The binder covered a mostly helical face of the regulatory protein zeste from Chrysomelidae, possibly a single domain of the full protein. Two stretches of helix there presented hydrophobic side chains among acidic and basic ones, with a short loop at one end. The design was a 67-residue minibinder that met this face with two helices.

Target sequence: MEKRLKTHPSQWAIFLDFAEKNPQILTKKFDGVNGRKKYLELWEEITEVLNSMGYLNKSVDKWQKAVADWKSKVKPKAAELNRGVRQTGGGGPLPQLNENEMRLINILGRFVTGVQTNKELGL

Starting binder: EFFIEFLRFLIRFLQNILRALQRTGGSPEVIRPLRFLLHFLSSFLLRAIIYSRERRSRREKREKEAQ

Backbone model:
């Protein structure tokens, strides 16, 4: 598994820079008639930038899947950290979020509002 | 836009050099600065794209208000 090419931390940092300016890429909150079209344009733009960095290239749909997979791994990790229950390795330090993972959760928490409190990450 | 196309050209040129160096076992003293430069240019390309998007959004808002 570690022989497989995977997204470089610098690529995630660039993606997050874009997501901070365009949070709908993560929140999927569309407004207006052209909301879906704008969403696809965002993905086309960030895909070009991610592919320009000299690391692994992916198509738009593969980048979308990579981000969705990344969100699926980080959100439960953040929820476990927030609750302090069921910790890998016992009752010591909770799972650690690296800098990029913390940025992802902050963006999701800032722009995911509505039916739940900011104390919970939506689980 | 002219600046975005210039950045794309420059990035492609540097990517080709990086790939050639990697295939021939080039020195880390050359590869590391080249990767840093690619990262910098990619960040600059990102800023140019965001700026272009913001300019388009302001133009569309003005057109709506003129209706």
């Amino acid at each position: 598994m570690e022989k497989r090419l995977k997204t470089h931390p610098s690529q995630w940092a660039i993606f997050l820079d874009f997501a901070e300016k365009n949070p709908q890429i993560l929140t999927k909150k569309f407004d207006g008639v052209n909301g879906r079209k704008k969403y696809l344009e965002l993905w086309e733009e960030i895909t070009e930038v991610l592919n320009s960095m000299g690391y692994l290239n992916k198509s738009v749909d593969k980048w979308q899947k990579a981000v969705a997979d990344w969100k699926s791994k980080v959100k439960p990790k953040a929820a476990e950290l927030n609750r302090g229950v069921r910790q890998t390795g016992g009752g010591g330090p909770l799972p650690q979020l690296n800098e990029n993972e913390m940025r992802l959760i902050n963006i999701l928490g800032r722009f995911v509002t509505g039916v739940q409190t900011n104390k919970e990450l939506g689980l | 836009e002219f600046f975005i196309e210039f950045l794309r050209f420059l990035i492609r040129f540097l990517q080709n050099i990086l790939r050639a160096l990697q295939r021939t076992g080039g020195s880390p003293e050359v590869i590391r600065p080249l990767r840093f430069l690619l990262h910098f240019l990619s960040s600059f390309l990102l800023r140019a794209i965001i700026y272009s998007r913001e300019r388009r959004s302001r133009r569309e808002k003005r057109e709506k208000e003129a209706q």

Every structure and binding effect described here was predicted by computer, and none was measured. Each mutant was built on the best design so far, called the parent, and compared with it. All swaps were in the binder.

## Mutant 1

H39F, L45F, I50M and S57E came together. H39 had rested on target M53, L45 on target V49 and I50 on target F18 and K21, while S57 had no steady partner. The mutant was expected to be a much stronger binder and became the parent.

F39 reached target S10, I14 and M53, F45 covered target E48 and V49, and M50 kept the old partners. E57 formed a salt bridge with target K38, despite lying near target E41. Broader packing and the new charge pair probably helped, though no swap was isolated.

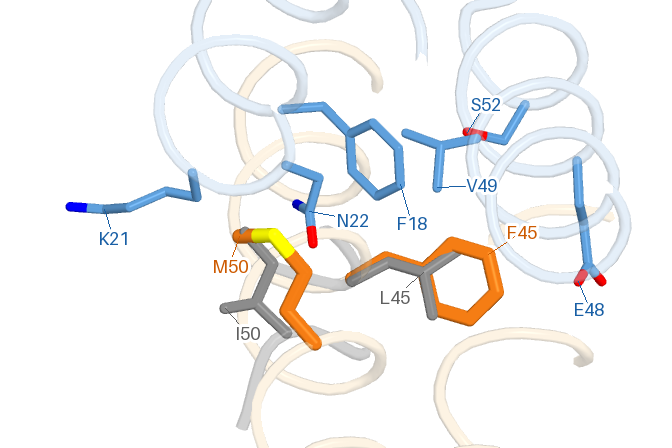
I50M and L45F beside target F18, K21, E48 and V49, with old side chains gray, new ones orange and target residues blue. Dashes in these pictures mark polar contacts in a single prediction; only those that persist from model to model count as bonds in the text.

## Mutant 2

The swaps were L18S, R19N, L46Y and R53T. L18 had lain against target G54, R19 had grazed target N57, and L46 had sat on target F18 and V49. R53 had bridged to target E45 and hydrogen-bonded to target N22. A much weaker binder was expected.

No reliable binding position emerged. Threonine was presumably too short to replace arginine, and tyrosine may have crowded a hydrophobic site.

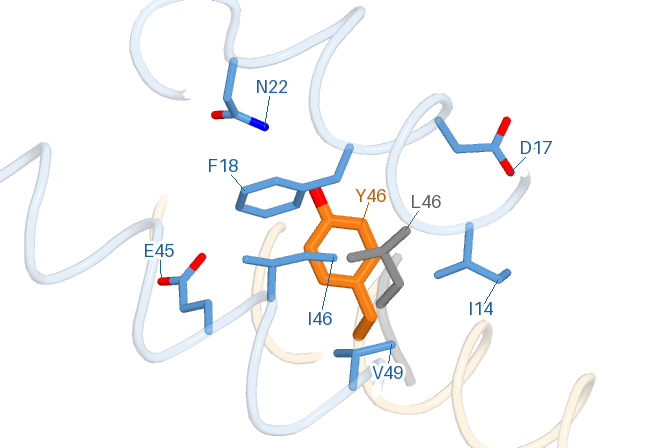
L46Y laid onto the parent's pose, near target I14, F18 and V49.

## Mutant 3

R47N removed a salt bridge to target D17, and I49K replaced a side chain resting on target E45. This was expected to be an about equally strong binder, and the parent stayed.

N47 only brushed target K21, while K49 lay along target E45 and V49 and paired with target E48. One salt bridge may simply have offset the other.

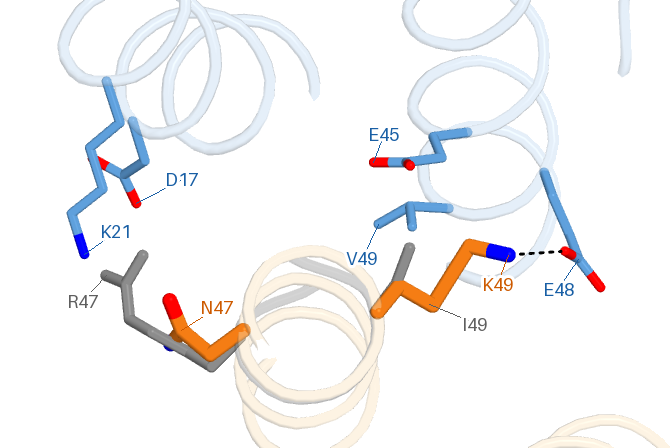
I49K and R47N with target D17, K21, E45 and E48.

## Mutant 4

Q15H altered a glutamine that touched target S52 and hydrogen-bonded to the backbone of target N51. F39N removed the ring on target S10, I14 and M53. The pair was expected to make a much weaker binder.

H15 hardly met the target, and N39 exchanged its packing for a hydrogen bond to target Y55, probably poor compensation for uncovering a hydrophobic patch.

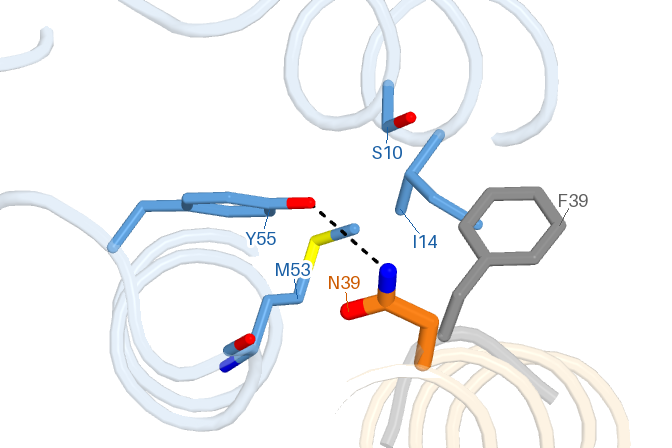
F39N with target S10, I14, M53 and Y55.

## Mutant 5

R8L and F45L changed two residues touching target E48, R8 through a salt bridge and F45 through a ring that also covered target V49. The expectation was a much weaker binder.

L8 only skimmed target E48, and L45 retained just target V49. Losing both holds on the glutamate was the likely cost.

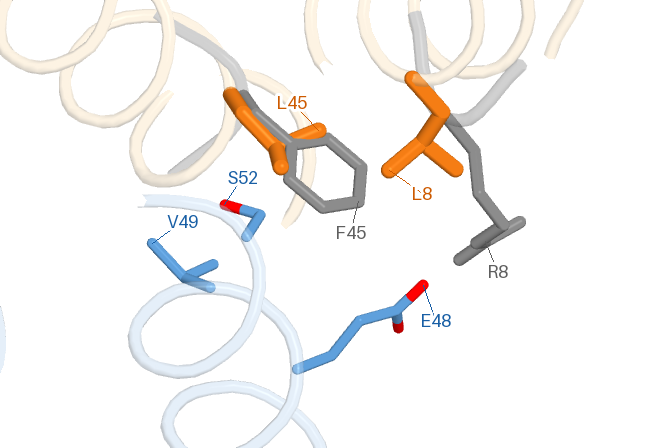
F45L and R8L with target E48, V49 and S52.

## Mutant 6

R35Y accompanied I49K. R35 had packed against target Y55 and hydrogen-bonded to the backbone of target G54, and I49 had touched target E45. Expected to be a stronger binder, this mutant became the parent.

Y35 kept the hydrogen bond and lay against both loop residues, while K49 again bridged to target E48. Unlike mutant 3, this one retained R47, so either that or the tyrosine could explain the difference.

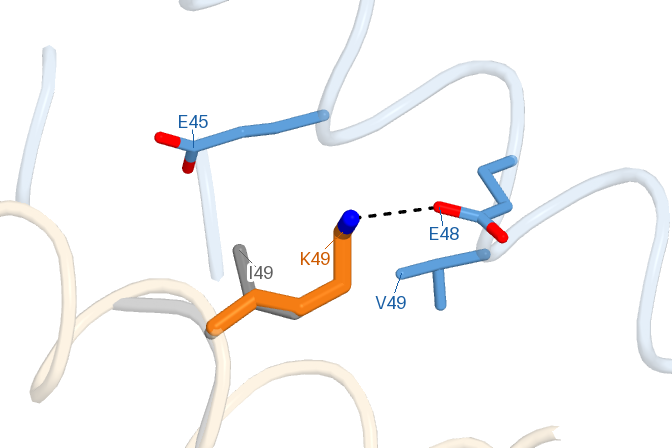
I49K with target E45, E48 and V49.

## Mutant 7

I11M, Y35F, L46I and R53K were all conservative swaps. I11 had touched target S52, Y35 target G54 and Y55, L46 target F18 and V49, and R53 target N22, E41, L42 and E45. Together they were expected to give a much weaker binder.

The complex could not be placed with confidence. Small losses may have accumulated, since phenylalanine lacks a hydroxyl, isoleucine branches earlier than leucine, and lysine offers fewer hydrogen bonds than arginine.

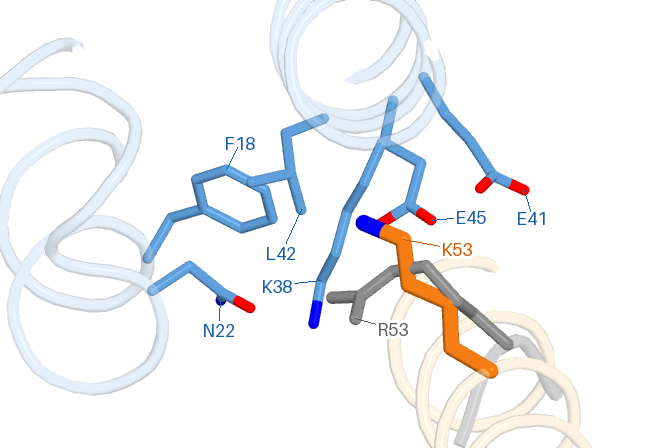
R53K laid onto the parent's pose, near target N22, E41, L42 and E45.

## Mutant 8

L18N and F45I replaced the leucine on target G54 and the ring over target E48 and V49. The result was expected to be a much weaker binder.

N18 found no lasting contact, and I45 scarcely reached target V49. As in mutant 5, a smaller aliphatic residue seemed unable to stand in for F45.

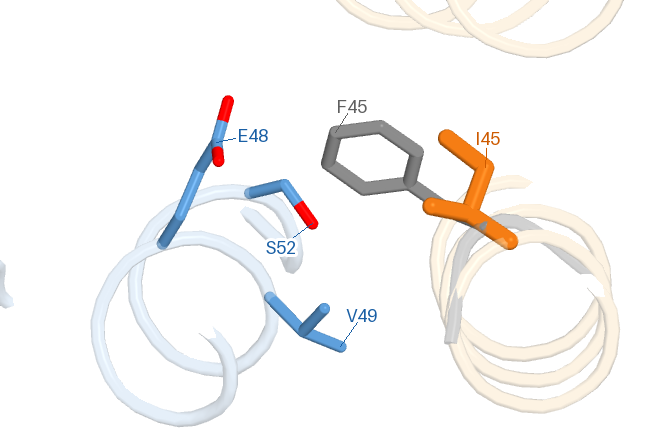
F45I with target E48, V49 and S52.

## Mutant 9

I11L and Q15R changed two residues on target S52, with Q15 also bonded to the backbone of target N51. A stronger binder was expected, and both swaps passed into the new parent.

L11 stayed on target S52. R15 hydrogen-bonded to that serine's backbone, as binder S42 ceased to, and extended to target G54. Arginine plausibly suited the exposed carbonyls at this helix end, though leucine may have contributed too.

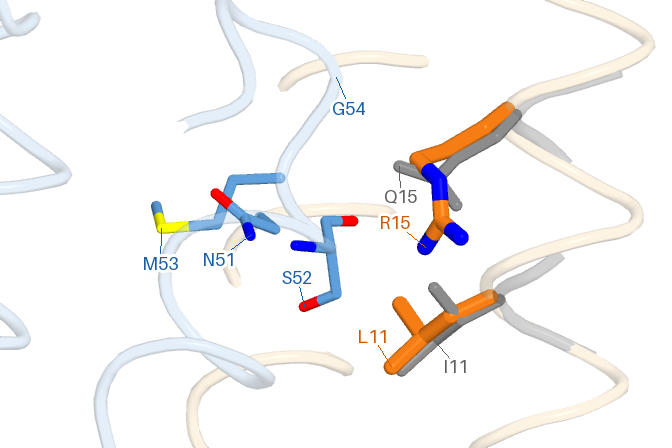
Q15R and I11L with target N51, S52 and G54.

## Mutant 10

L37K and E65P changed residues with no steady target contact. The mutant was expected to be a much weaker binder.

Its placement was uncertain, which the contacts did not explain. Lysine may have disturbed the binder's own packing, or proline its helix.

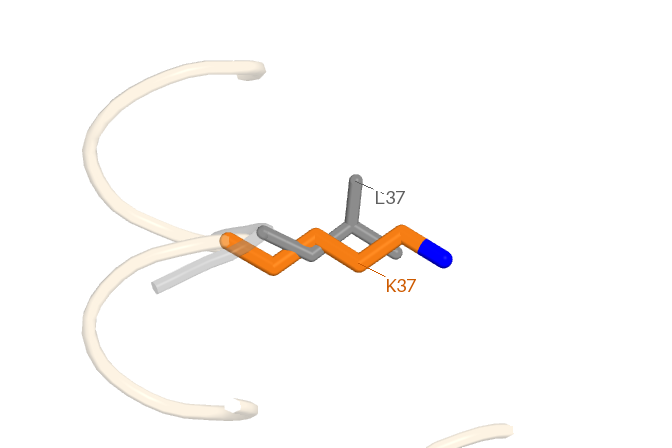
L37K laid onto the parent's pose, with no target residue close enough to draw.

## Mutant 11

R8L came with F45P. R8 had paired with target E48, and F45 had covered target E48 and V49. This combination was expected to yield a much weaker binder.

No dependable complex was modelled. Besides removing those contacts, the swaps put a proline mid-helix, where it probably distorted the backbone.

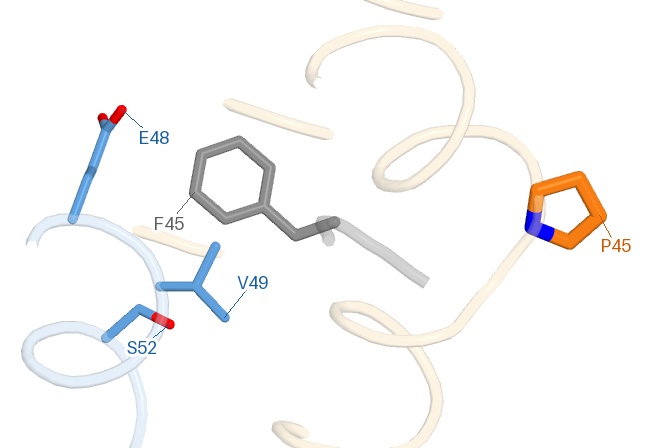
F45P laid onto the parent's pose, near target E48, V49 and S52.

## Mutant 12

F39N was paired with E57Y. F39 had spanned target S10, I14 and M53, and E57 had bridged to target K38. The mutant was expected to be a weaker binder.

N39 touched target M53 and bonded to target Y55, while Y57 leaned on target K38 and bonded to target E41. These new contacts may have softened the loss of the ring and salt bridge.

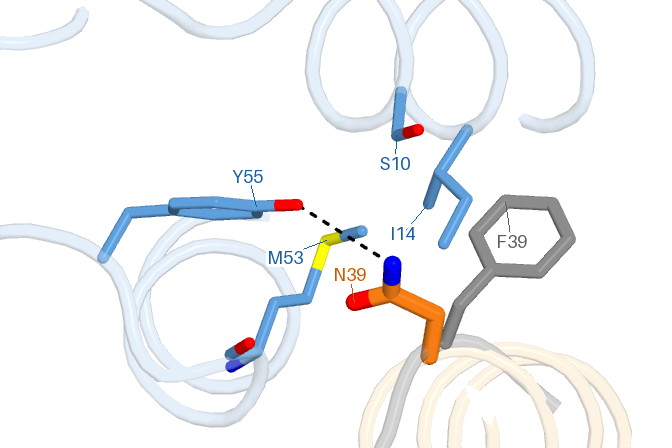
F39N with target S10, I14, M53 and Y55.

## Mutant 13

The swaps were L11E, F39Y, M50R and R53T. L11 had touched target S52, F39 the patch around target I14, M50 target F18 and K21, and R53 target N22, E41 and E45. They were expected to produce a much weaker binder.

The binder had no convincing position. Three nonpolar contacts had gained polar or charged groups and a salt bridge partner was gone, so several causes were plausible.

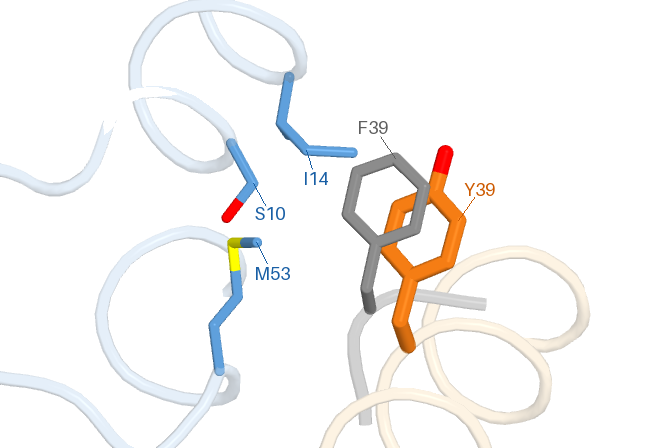
F39Y laid onto the parent's pose, near target S10, I14 and M53.

## Mutant 14

Y35H, S42A, K49L and E65P were combined. Y35 had hydrogen-bonded to the backbone of target G54, S42 to target S52, and K49 had bridged to target E48. E65 had no steady partner. A much weaker binder was the expected result.

H35 bonded to target Y55 instead, A42 kept only its packing on target M53, and L49 made glancing contacts. The lost polar links were the likely cause. P65 stayed clear of the target, and because this complex could still be modelled, suspicion in mutant 10 shifted toward L37K.

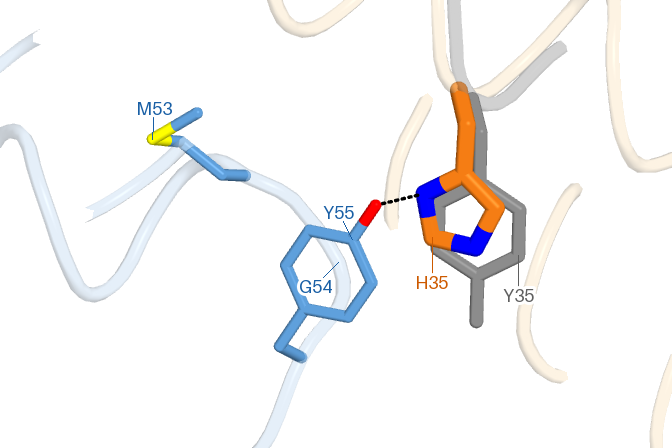
Y35H with target M53, G54 and Y55.

## Mutant 15

R15E replaced the arginine on target S52 and G54, and E57L the glutamate paired with target K38. This was expected to be a much weaker binder.

E15 just grazed target N51 and G54, and L57 had no stable contact. A carboxylate cannot donate a hydrogen bond to a carbonyl, nor can leucine form a salt bridge, so both probably hurt.

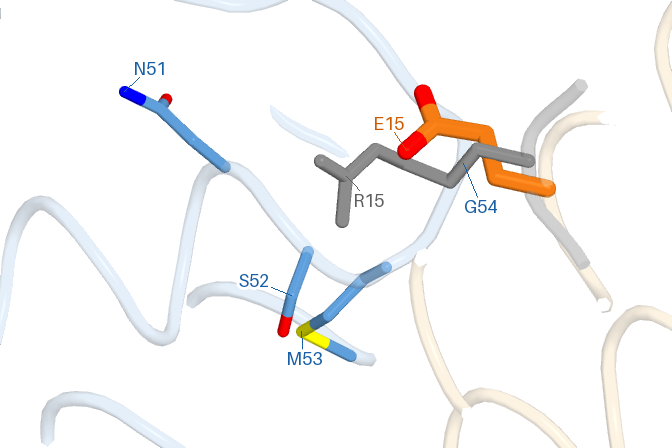
R15E with target N51, S52 and G54.

## Mutant 16

Y35W and K49R enlarged two side chains. Y35 had lain on target G54 and Y55, and K49 on target E45 and V49 while pairing with target E48. The expected outcome was a much weaker binder.

W35 kept the packing but lost the backbone hydrogen bond, and R49 kept the salt bridge but left target V49. Binder L18 also came off target G54. The bulkier residues may have fitted less closely, though these changes hardly explained so large a drop.

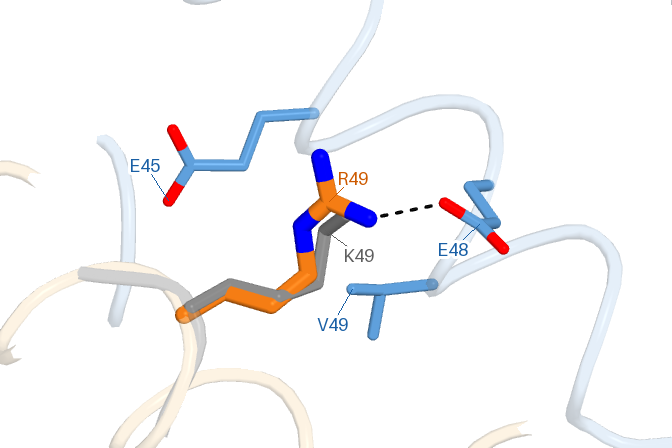
K49R with target E45, E48 and V49.

## Mutant 17

L18F, F45W, M50F and R53K came together. L18 had touched target G54, F45 target E48 and V49, M50 target F18 and K21, and R53 target N22, E41 and E45. The mutant was expected to be a much weaker binder.

No trustworthy arrangement was found. Three bulkier side chains may have overfilled the interface, and lysine may have missed some of arginine's partners.

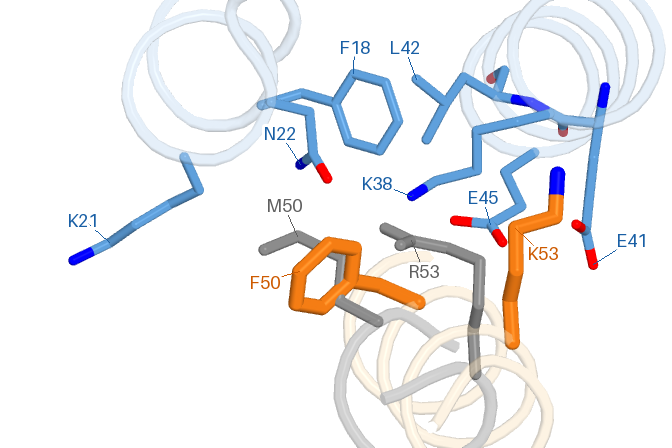
R53K and M50F laid onto the parent's pose, near target F18, K21, N22 and E45.

## Mutant 18

R15L, S42P, R53V and R56I replaced polar residues. R15 and S42 had hydrogen-bonded to target S52, while R53 and R56 had bridged to target E45 and E41, respectively. Here a much weaker binder was expected.

The binding position was unresolved, plausibly because four polar links vanished and a proline entered the second helix.

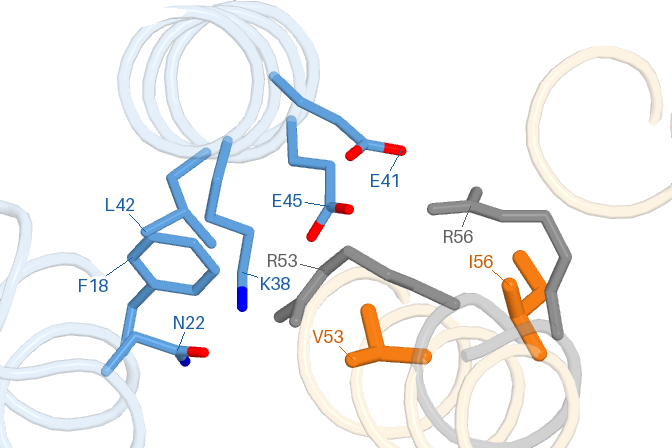
R53V and R56I laid onto the parent's pose, near target N22, E41 and E45.

## What the target wanted

Mutant 9 was the best design, carrying I11L, Q15R, R35Y, H39F, L45F, I49K, I50M and S57E. It had a confidently modelled interface and was expected to be a much stronger binder than the start.

Final binder: EFFIEFLRFLLRFLRNILRALQRTGGSPEVIRPLYFLLFFLSSFFLRAKMYSRERRERREKREKEAQ

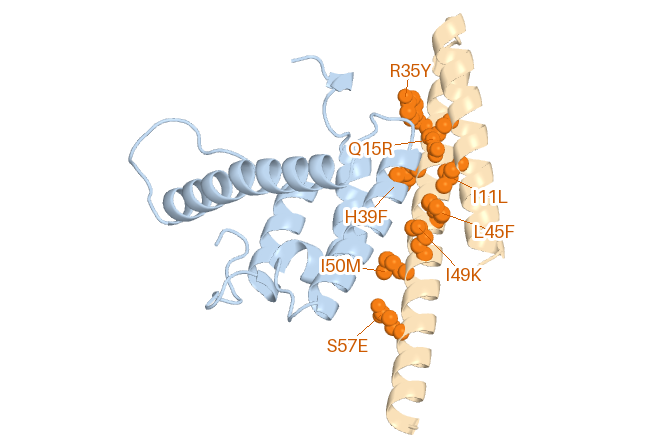
The whole final complex, with the target pale blue, the binder pale orange and side chains that differ from the start as orange spheres.

The predictions favored a nonpolar center, with binder F39 over target I14 and M53, F45 over target E48 and V49, and L46 and M50 on target F18. Around it they favored matched charges: binder R8 and K49 for target E48, R53 for target E45, R56 for target E41, and E57 for target K38. At target S52 and the following loop, they favored hydrogen-bond donors at binder R15, Y35 and S42, supported by packing from L11 and L18.

They disfavored shrinking either central phenylalanine, adding bulk at already filled sites, removing salt bridges without replacement, and putting proline in the second helix. Every mutant that replaced R53 lost its modelled binding position. Since swaps always came in groups, each of these preferences remained an inference.